# A minibinder and its interface with 16S rRNA aminocarboxypropyltransferase

Our target is an archaeal 16S rRNA aminocarboxypropyltransferase.

Here is its sequence: MDLLIYHANQCDPKKCTGRKLARFGIARLTHRISDLRGYLILSPFSERALSPADRYSCRGLAALDCSWAEAERVFERIHANTRALPFLLAANPVNFGRPFRLSTAEALAAALFILGEREQASLVLSKFSWGHTFFELNREPLEEYAAAKDSAEVVRIQSEYI

And here is our starting minibinder: MEFSERQRRIVQRRARQIKILAPAYSSQAAEIEEMAKRGADGDEIIRKLEELIEDIGGQNEVAVDVLERLLRKLRQ

Predicted structure:
Amino acid sequence: MDLLIYHANQCDPKKCTGRKLARFGIARLTHRISDLRGYLILSPFSERALSPADRYSCRGLAALDCSWAEAERVFERIHANTRALPFLLAANPVNFGRPFRLSTAEALAAALFILGEREQASLVLSKFSWGHTFFELNREPLEEYAAAKDSAEVVRIQSEYI
Amino acid sequence: MEFSERQRRIVQRRARQIKILAPAYSSQAAEIEEMAKRGADGDEIIRKLEELIEDIGGQNEVAVDVLERLLRKLRQ
């Protein structure tokens, strides 16, 4: 799948997982809101959980690597096609084991896994020493989410893990 | 009490997560995983989970949070 990262602020290059993905050519960075058109956008504020049913409804997958205020400006300007990730535990060193506190790379990899792009999900996290741990920590829920029929089933599944 | 197969699977999953999150407690987590796998009494599993939470204590908030969420799930 095509991977896009909207980056409105400069982040510390050593801490930004999205910039690392761009350096390896795995994802593209953009500062232009218009580039997000047609992408499935990962947002924790979406009322709709990501599910396998979303695989063919988009140009690709996008993450917002920006502040809350900047994300709000994005949604004011476009009719965004957004999805929230279901319950997952972070493996990144900053938020190790914490629910929902995923890095940009973890968010993209989880979404790819749920959408059936398992090899690409593995490639994304292969660039991080802790990346394998994300899949180990979340193996069962990720496999169940990826086998779900739709968003409603993903929401029902995640209640078992919360 | 007797746990359902679903409850036993959830216990096993969370025990495996504890082995990753809190390696110092891997043997206690493995014991709990095995208890769930063989169908041990649910009250006994809950008691072991409570003991593990107490043993971990403030040393690992993330692991305790996983276990406390599991206990809430099992007690419904």
């Amino acid at each position: 799948m095509d991977l896009l990262i909207y980056h409105a602020n400069q982040c510390d290059p050593k801490k930004c997982t999205g910039r690392k993905l761009a350096r390896f050519g795995i994802a593209r960075l953009t500062h232009r809101i218009s580039d997000l058109r047609g992408y499935l956008i990962l947002s924790p504020f979406s009322e709709r959980a990501l599910s396998p049913a979303d695989r063919y409804s988009c140009r690709g997958l996008a993450a917002l690597d920006c502040s809350w205020a900047e994300a709000e400006r994005v949604f004011e300007r476009i009719h965004a096609n957004t999805r929230a990730l279901p319950f997952l535990l972070a493996a990144n060193p900053v938020n190790f084991g914490r629910p929902f506190r995923l890095s940009t790379a973890e968010a993209l990899a989880a979404a790819l896994f749920i959408l059936g792009e398992r090899e690409q999900a593995s490639l994304v996290l292969s660039k991080f020493s802790w990346g394998h741990t994300f899949f180990e920590l979340n193996r069962e829920p990720l496999e169940e989410y990826a086998a779900a029929k739709d968003s409603a089933e993903v929401v029902r599944i995640q209640s078992e893990y919360i | 009490m007797e746990f359902s197969e679903r409850q036993r699977r959830i216990v096993q999953r969370r025990a495996r997560q504890i082995k990753i999150l809190a390696p110092a407690y891997s043997s206690q987590a493995a014991e709990i995983e095995e208890m769930a796998k063989r169908g041990a009494d649910g009250d006994e599993i809950i008691r072991k989970l409570e003991e593990l939470i107490e043993d971990i204590g403030g040393q690992n908030e993330v692991a305790v949070d996983v276990l406390e969420r599991l206990l809430r799930k099992l007690r419904q």

Every structure and outcome we discuss is predicted by computation at the binding interface, and none is measured.

## Around the target's Phe96, Leu137 and Ile162

In round one, mutating the binder's Leu21 to Gly leaves its predicted hold on the target far looser. Leu21 sits on helix 1 and rests against the target's Phe96 and Leu137. Glycine has no side chain to offer those hydrophobic neighbours and is a poor helix former, either of which could explain why the variant has no reliable placement on the target. The starting design remains our baseline.

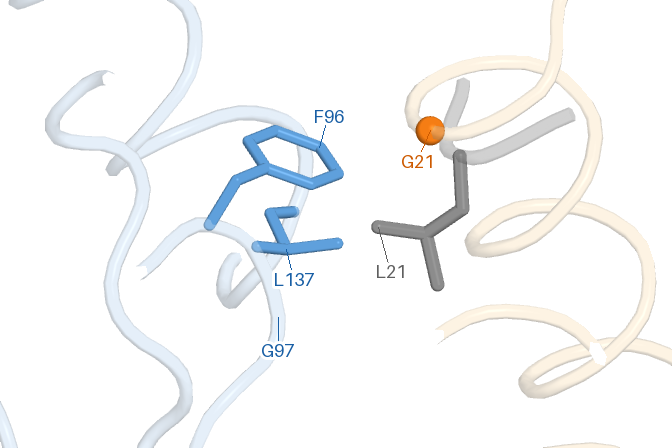
Binder Leu21 to Gly, with the old side chain in gray, the new residue in orange, and target Phe96, Gly97 and Leu137 in blue. Here and below, any dashes link polar atoms that lie close in one sampled model; a bond that most other predictions lack is treated as absent in the text.

Round two pairs Leu21 to His with Arg69 to Leu, and the change seems to hurt predicted binding badly. In the baseline, Arg69 on binder helix 4 lies against the target's Phe87 and Ile162. The variant's position is too uncertain for us to read new contacts. Polar histidine may suit leucine's hydrophobic site poorly, but we cannot divide the blame, and we keep neither mutation.

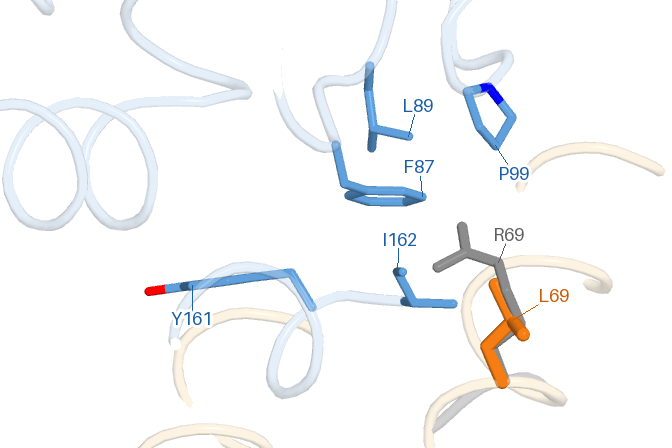
Binder Arg69 to Leu, overlaid on the baseline pose, with target Phe87, Leu89, Pro99, Tyr161 and Ile162.

Next come Leu21 to Ser and Arg69 to Gln, and the computed consequence is greatly weakened binding. Again the binder finds no convincing seat. Serine is small and polar, so it probably cannot cover the surface that leucine does, although the shorter side chain at binder position 69 could also contribute. The baseline stands.

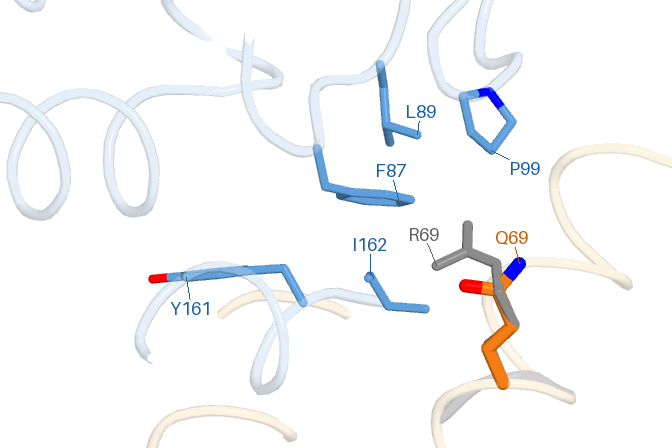
Binder Arg69 to Gln, overlaid on the baseline pose, near target Phe87, Leu89, Pro99, Tyr161 and Ile162.

## Along binder helix 1

Round four brings us Arg13 to Gln with Arg69 to Ile. The predicted verdict is a much improved binder. Gln13, on helix 1, keeps arginine's packing against the target's Glu140 and Tyr161 and its hydrogen bond to Tyr161, but gives up the salt bridge to Glu144. Ile69 touches target Ile162 but not Phe87, and binder Arg14 loses its hydrogen bond to the backbone of target Glu160.

Notice that these are all losses, so the contacts do not explain the gain. We carry both mutations into the new baseline.

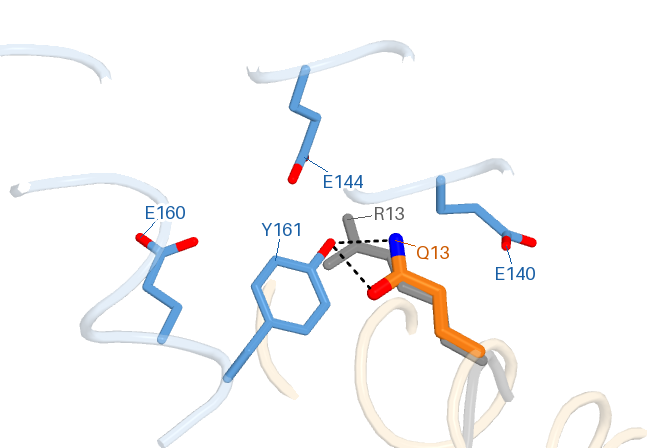
Binder Arg13 to Gln beside target Glu140, Glu144, Glu160 and Tyr161.

From there, Gln13 to Asn with Ile20 to Pro sharply weakens modelled binding. Binder Ile20 normally leans on the target's Glu136 and Leu137, and now no dependable complex emerges. Proline within a helix removes a backbone hydrogen bond and can bend it, while the shorter asparagine may fall short of target Tyr161. Either could be responsible, and both are dropped.

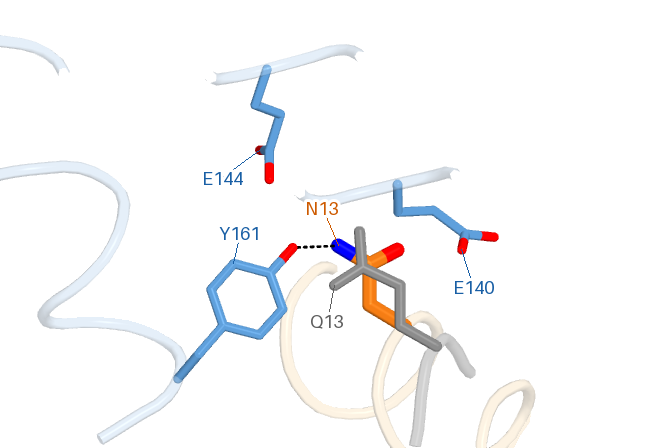
Binder Gln13 to Asn with target Glu140, Glu144 and Tyr161.

In round six, Gln13 to Val and Leu21 to Trp leave the predicted grip far looser than the baseline's. Val13 still meets the target's Glu140 and Tyr161, but without the hydrogen bond. Trp21 reaches target Leu89 and Gly97 as well as Phe96 and Leu137. Elsewhere, binder Ile69 loses target Ile162, and binder Arg16 gains a hydrogen bond to the target's Glu136 backbone while pressing against its like-charged Arg139. So a side chain that touches more does not guarantee a better design, and we keep the baseline.

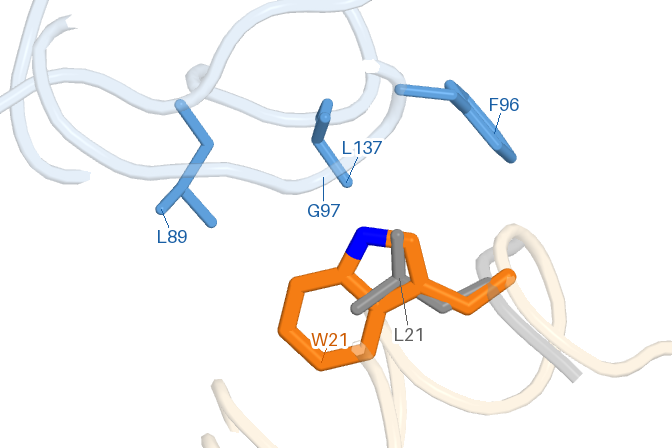
Binder Leu21 to Trp among target Leu89, Phe96, Gly97 and Leu137.

Now take Arg6 to Lys with Leu21 to Gly, which appears to hurt computed binding severely. The baseline's Arg6, early in helix 1, forms salt bridges with the target's Glu144 and Glu160, whereas this variant cannot be placed with any certainty. Lysine keeps the positive charge, and glycine at 21 is damaging by itself in round one, so the glycine may be explanation enough. Neither goes forward.

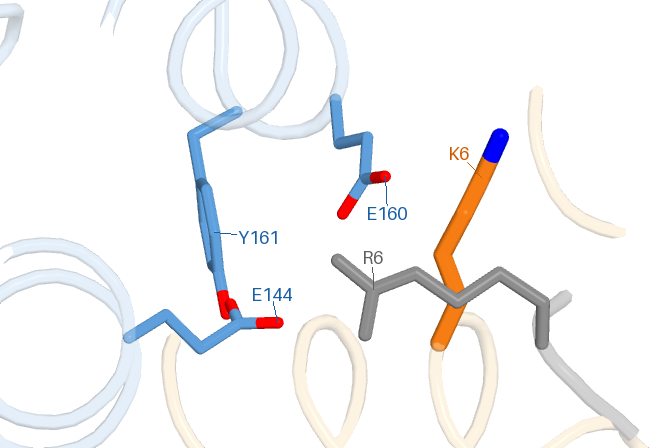
Binder Arg6 to Lys near target Glu144, Glu160 and Tyr161.

Round eight is a single mutation, Ala15 to Met, and its consequence is much weaker predicted binding. Neither residue at this helix 1 position makes lasting contact with the target, so the contacts give us no explanation. Alanine stays.

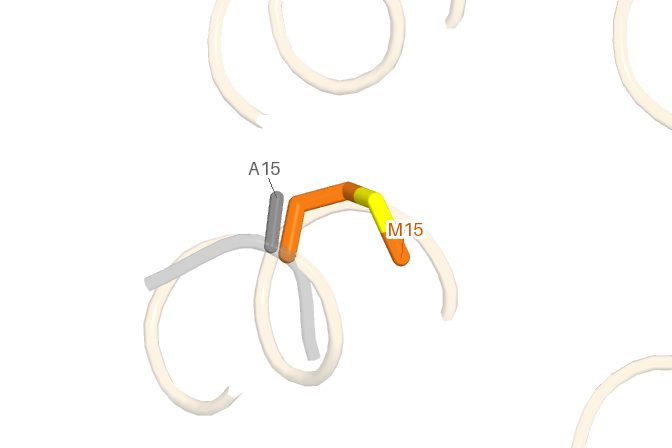
Binder Ala15 to Met, with no target residue near enough to draw.

For round nine we have Gln13 to Arg and Arg14 to Gln, and the computed verdict is a heavily impaired binder. In the baseline, both positions pack against target Tyr161 and hydrogen-bond to it, Arg14 through the target's backbone. The variant settles into no trustworthy arrangement. Perhaps changing both partners of that tyrosine unsettles the site, but we cannot separate their effects, and we discard the pair.

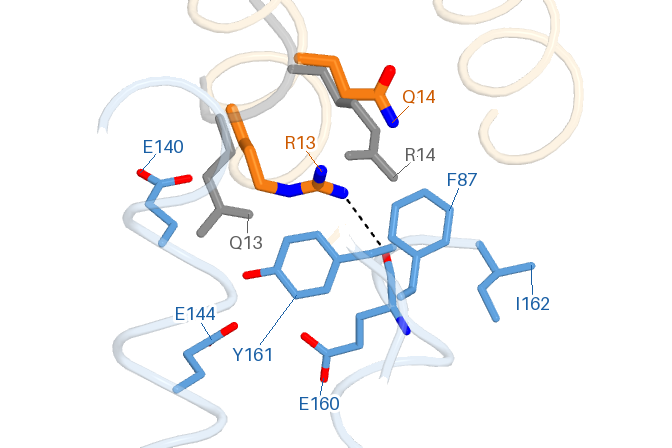
Binder Gln13 to Arg and Arg14 to Gln, with target Phe87, Glu140, Glu144, Glu160, Tyr161 and Ile162.

## The target's loops around Arg98 and its C-terminal end

In round ten, Ile10 to Met together with Val62 to Pro improves predicted binding. Met10 on helix 1 only grazes target Glu160, as isoleucine does, and Pro62 on helix 4 takes over valine's contacts with target Gly97 and Arg98.

The differences lie with their neighbours. Binder Glu61 gains a salt bridge to target Arg98, binder Arg16 gains a hydrogen bond to the target's Glu136 backbone, and binder Arg14 shifts its hydrogen bond from the backbone of target Tyr161 to that of Glu160. Proline is often comfortable near the start of a helix and may steady this one, though neither mutation is tested alone. Both join the baseline.

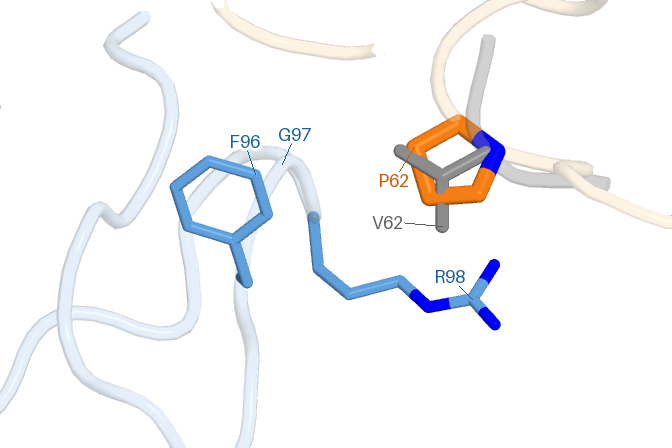
Binder Val62 to Pro beside target Phe96, Gly97 and Arg98.

Round eleven, Arg14 to Asn with Glu61 to Gln, leaves the modelled hold about as it was. Asn14 gives up arginine's contacts with target Glu160 and Tyr161, and Gln61 loses the salt bridge to target Arg98. Neither engages the target consistently. Those interactions therefore look dispensable here, which should make us wary of crediting the previous gain to that salt bridge. The baseline is unchanged.

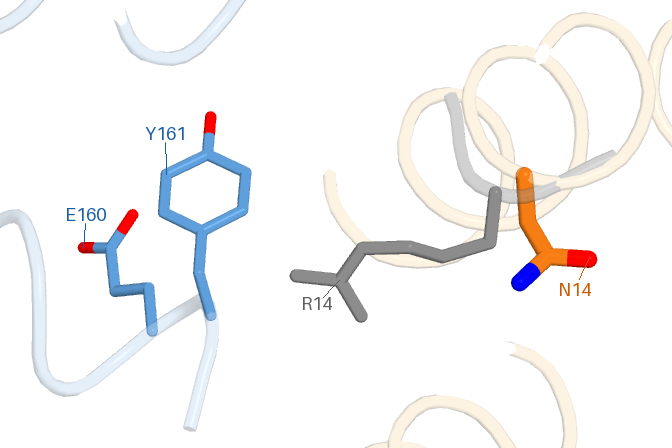
Binder Arg14 to Asn with target Glu160 and Tyr161.

What about Leu21 to Trp on its own? It seems to do great harm to predicted binding. Leucine's fit against target Phe96 and Leu137 gives way to a complex with no well-defined geometry. Tryptophan is hydrophobic too, so the likely trouble is its bulk or its flat, rigid shape. We retain leucine.

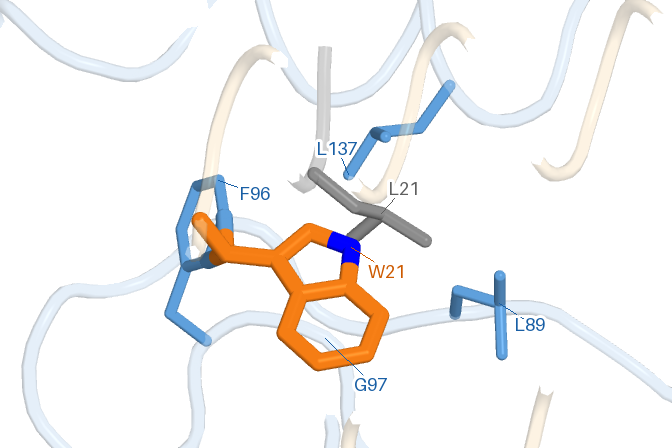
Binder Leu21 to Trp, shown with target Leu89, Phe96, Gly97 and Leu137.

Round thirteen combines Leu21 to Tyr with Glu61 to Asp, and the expected consequence is greatly weakened binding. We get no credible docking from which to read contacts. Aspartate keeps the charge that pairs with target Arg98, on a shorter arm. Since round eleven tolerates losing that pairing, suspicion falls more naturally on the large aromatic ring at binder position 21. We set both aside.

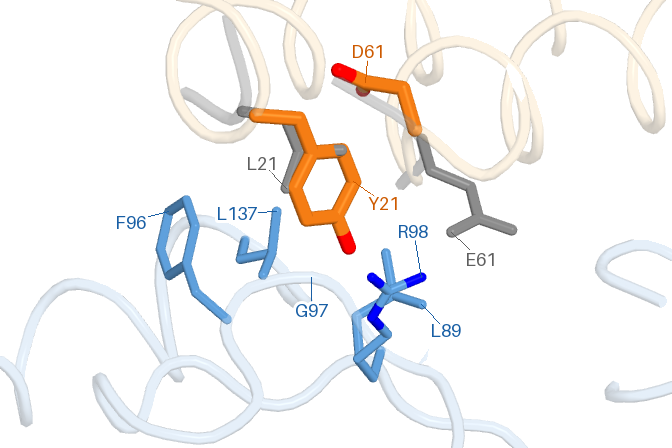
Binder Leu21 to Tyr and Glu61 to Asp, overlaid on the baseline pose, with target Leu89, Phe96, Gly97, Arg98 and Leu137.

Then we have Arg14 to Tyr, where the predicted verdict is a much poorer binder. Tyr14 keeps a hydrogen bond to the target's Glu160 backbone but no longer lies against its Tyr161. That loss is not a sufficient explanation, because the Asn14 variant loses the same contact and fares about as well as the baseline. Perhaps a stiff ring is harder to accommodate here. Arg14 remains.

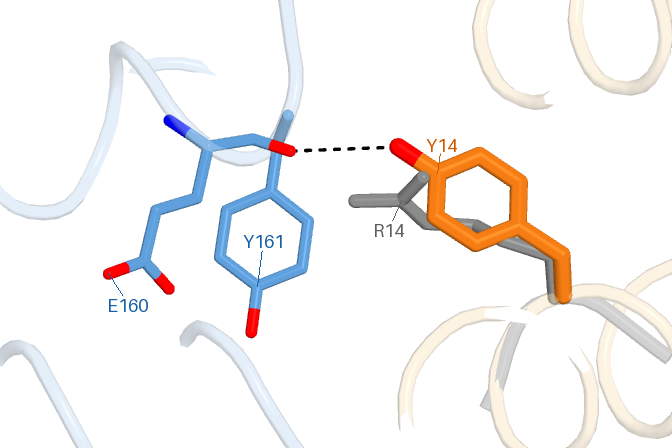
Binder Arg14 to Tyr near target Glu160 and Tyr161.

## Binder helix 4 and its surroundings

In round fifteen, Ile69 to Arg improves computed binding. Isoleucine touches only target Ile162, while the restored arginine also reaches Phe87 and hydrogen-bonds to the backbone of Tyr161. Its long stem and polar tip plausibly suit a site that offers both hydrophobic surface and exposed backbone.

Other binder residues adjust as well. Met10 settles against target Glu160, Pro62 reaches target Phe96, and Arg14 regains its bond to the target's Tyr161 backbone, while Arg16 and Lys73 give up some contacts. Arg69 enters the baseline. This also suggests that Gln13 drives the gain in round four, although the surrounding sequence differs.

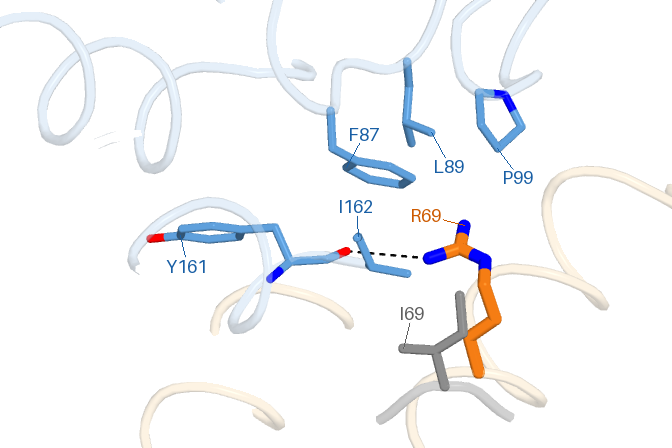
Binder Ile69 to Arg among target Phe87, Leu89, Pro99, Tyr161 and Ile162.

Next, Pro62 to Asp with Lys73 to Tyr leaves the predicted hold far looser. Proline spans the target's Phe96, Gly97 and Arg98, but aspartate meets only Gly97, and binder Glu61 loses its salt bridge. Further along helix 4, Tyr73 trades lysine's hydrogen bond to the target's Ser159 backbone, and its contact with Ile162, for packing against Glu160. Helix 1 picks up some contacts, apparently too little to compensate. Either mutation could be at fault, and we keep neither.

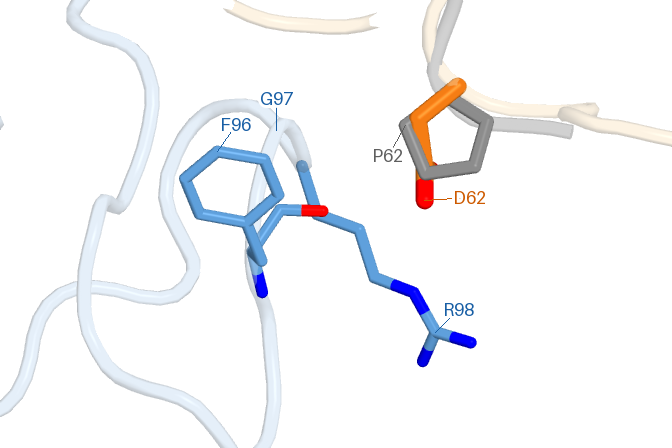
Binder Pro62 to Asp beside target Phe96, Gly97 and Arg98.

Round seventeen, Pro62 to Ile with Arg69 to Phe, seems to hurt modelled binding a great deal. Ile62 keeps target Gly97 and Arg98 but misses Phe96, and Phe69 makes no persistent contact at all. The binder's Arg14, Glu61 and Lys73 lose interactions too. Hydrophobic character alone apparently cannot replace this pair, so the baseline holds.

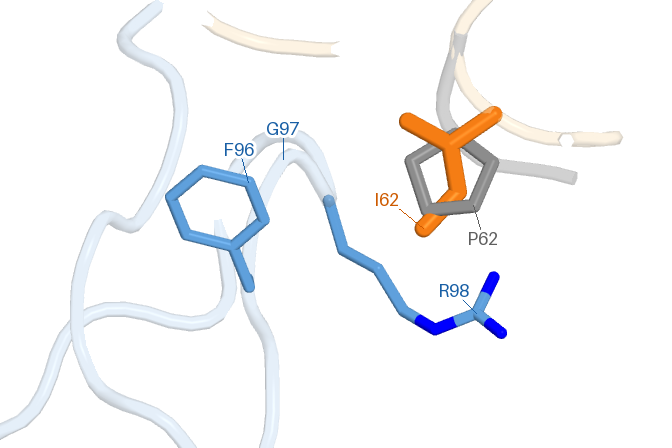
Binder Pro62 to Ile with target Phe96, Gly97 and Arg98.

Round eighteen makes the mutations Ile46 to Met and Gln59 to Glu, and the predicted consequence is roughly preserved binding. Binder position 46 is on helix 3 and position 59 is in a loop. Neither has a regular partner on the target before or after, which fits the neutral result, and neither mutation is adopted.

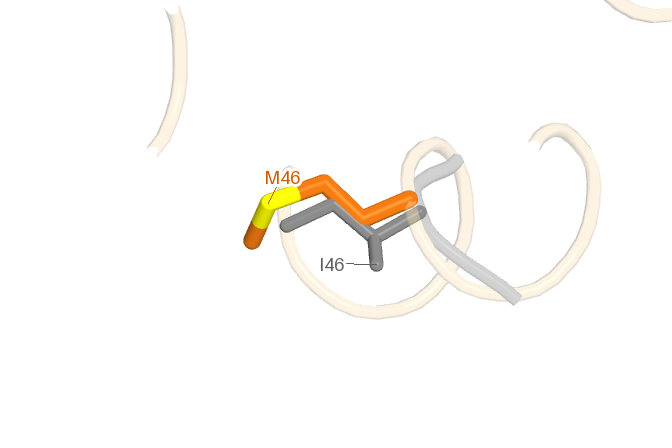
Binder Ile46 to Met, with no target residue close enough to show.

## The interface as a whole

Our best design is therefore the baseline from round fifteen. It differs from the start by Ile10 to Met, Arg13 to Gln and Val62 to Pro. It ranks far above the start in predicted binding, and its interface is modelled with confidence.

Here is its sequence: MEFSERQRRMVQQRARQIKILAPAYSSQAAEIEEMAKRGADGDEIIRKLEELIEDIGGQNEPAVDVLERLLRKLRQ

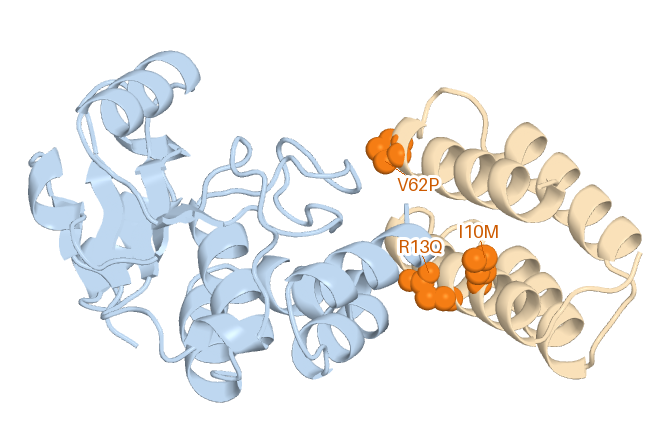
The whole final complex, with the target in pale blue, the binder in pale orange, and side chains that differ from the start as orange spheres.

So what does this target want? On binder helix 1, the predictions favor a medium-sized aliphatic side chain, leucine, at position 21 against target Phe96 and Leu137, with the binder's Ile20 alongside. They favor glutamine at 13, facing target Glu140 and Tyr161, though that evidence comes from paired mutations. The best design also places binder Arg6 and Met10 against target Glu160, pairs binder Arg16 with target Glu140, and bonds binder Gln17 to the target's Leu137 backbone, but none of these is tested alone.

On helix 4, the predictions favor arginine over isoleucine at 69, where it reaches target Phe87, Ile162 and the Tyr161 backbone. With less certainty, they favor proline at 62 against the target's loop from Phe96 to Arg98, and lysine at 73 by target Ser159. The contacts of binder Arg14 and Glu61 appear more negotiable.

As for what to avoid in the binder, the predictions argue most directly against glycine or tryptophan at 21, tyrosine at 14 and methionine at 15. The paired mutations add a warning against polar residues at 21 and against proline inside helix 1.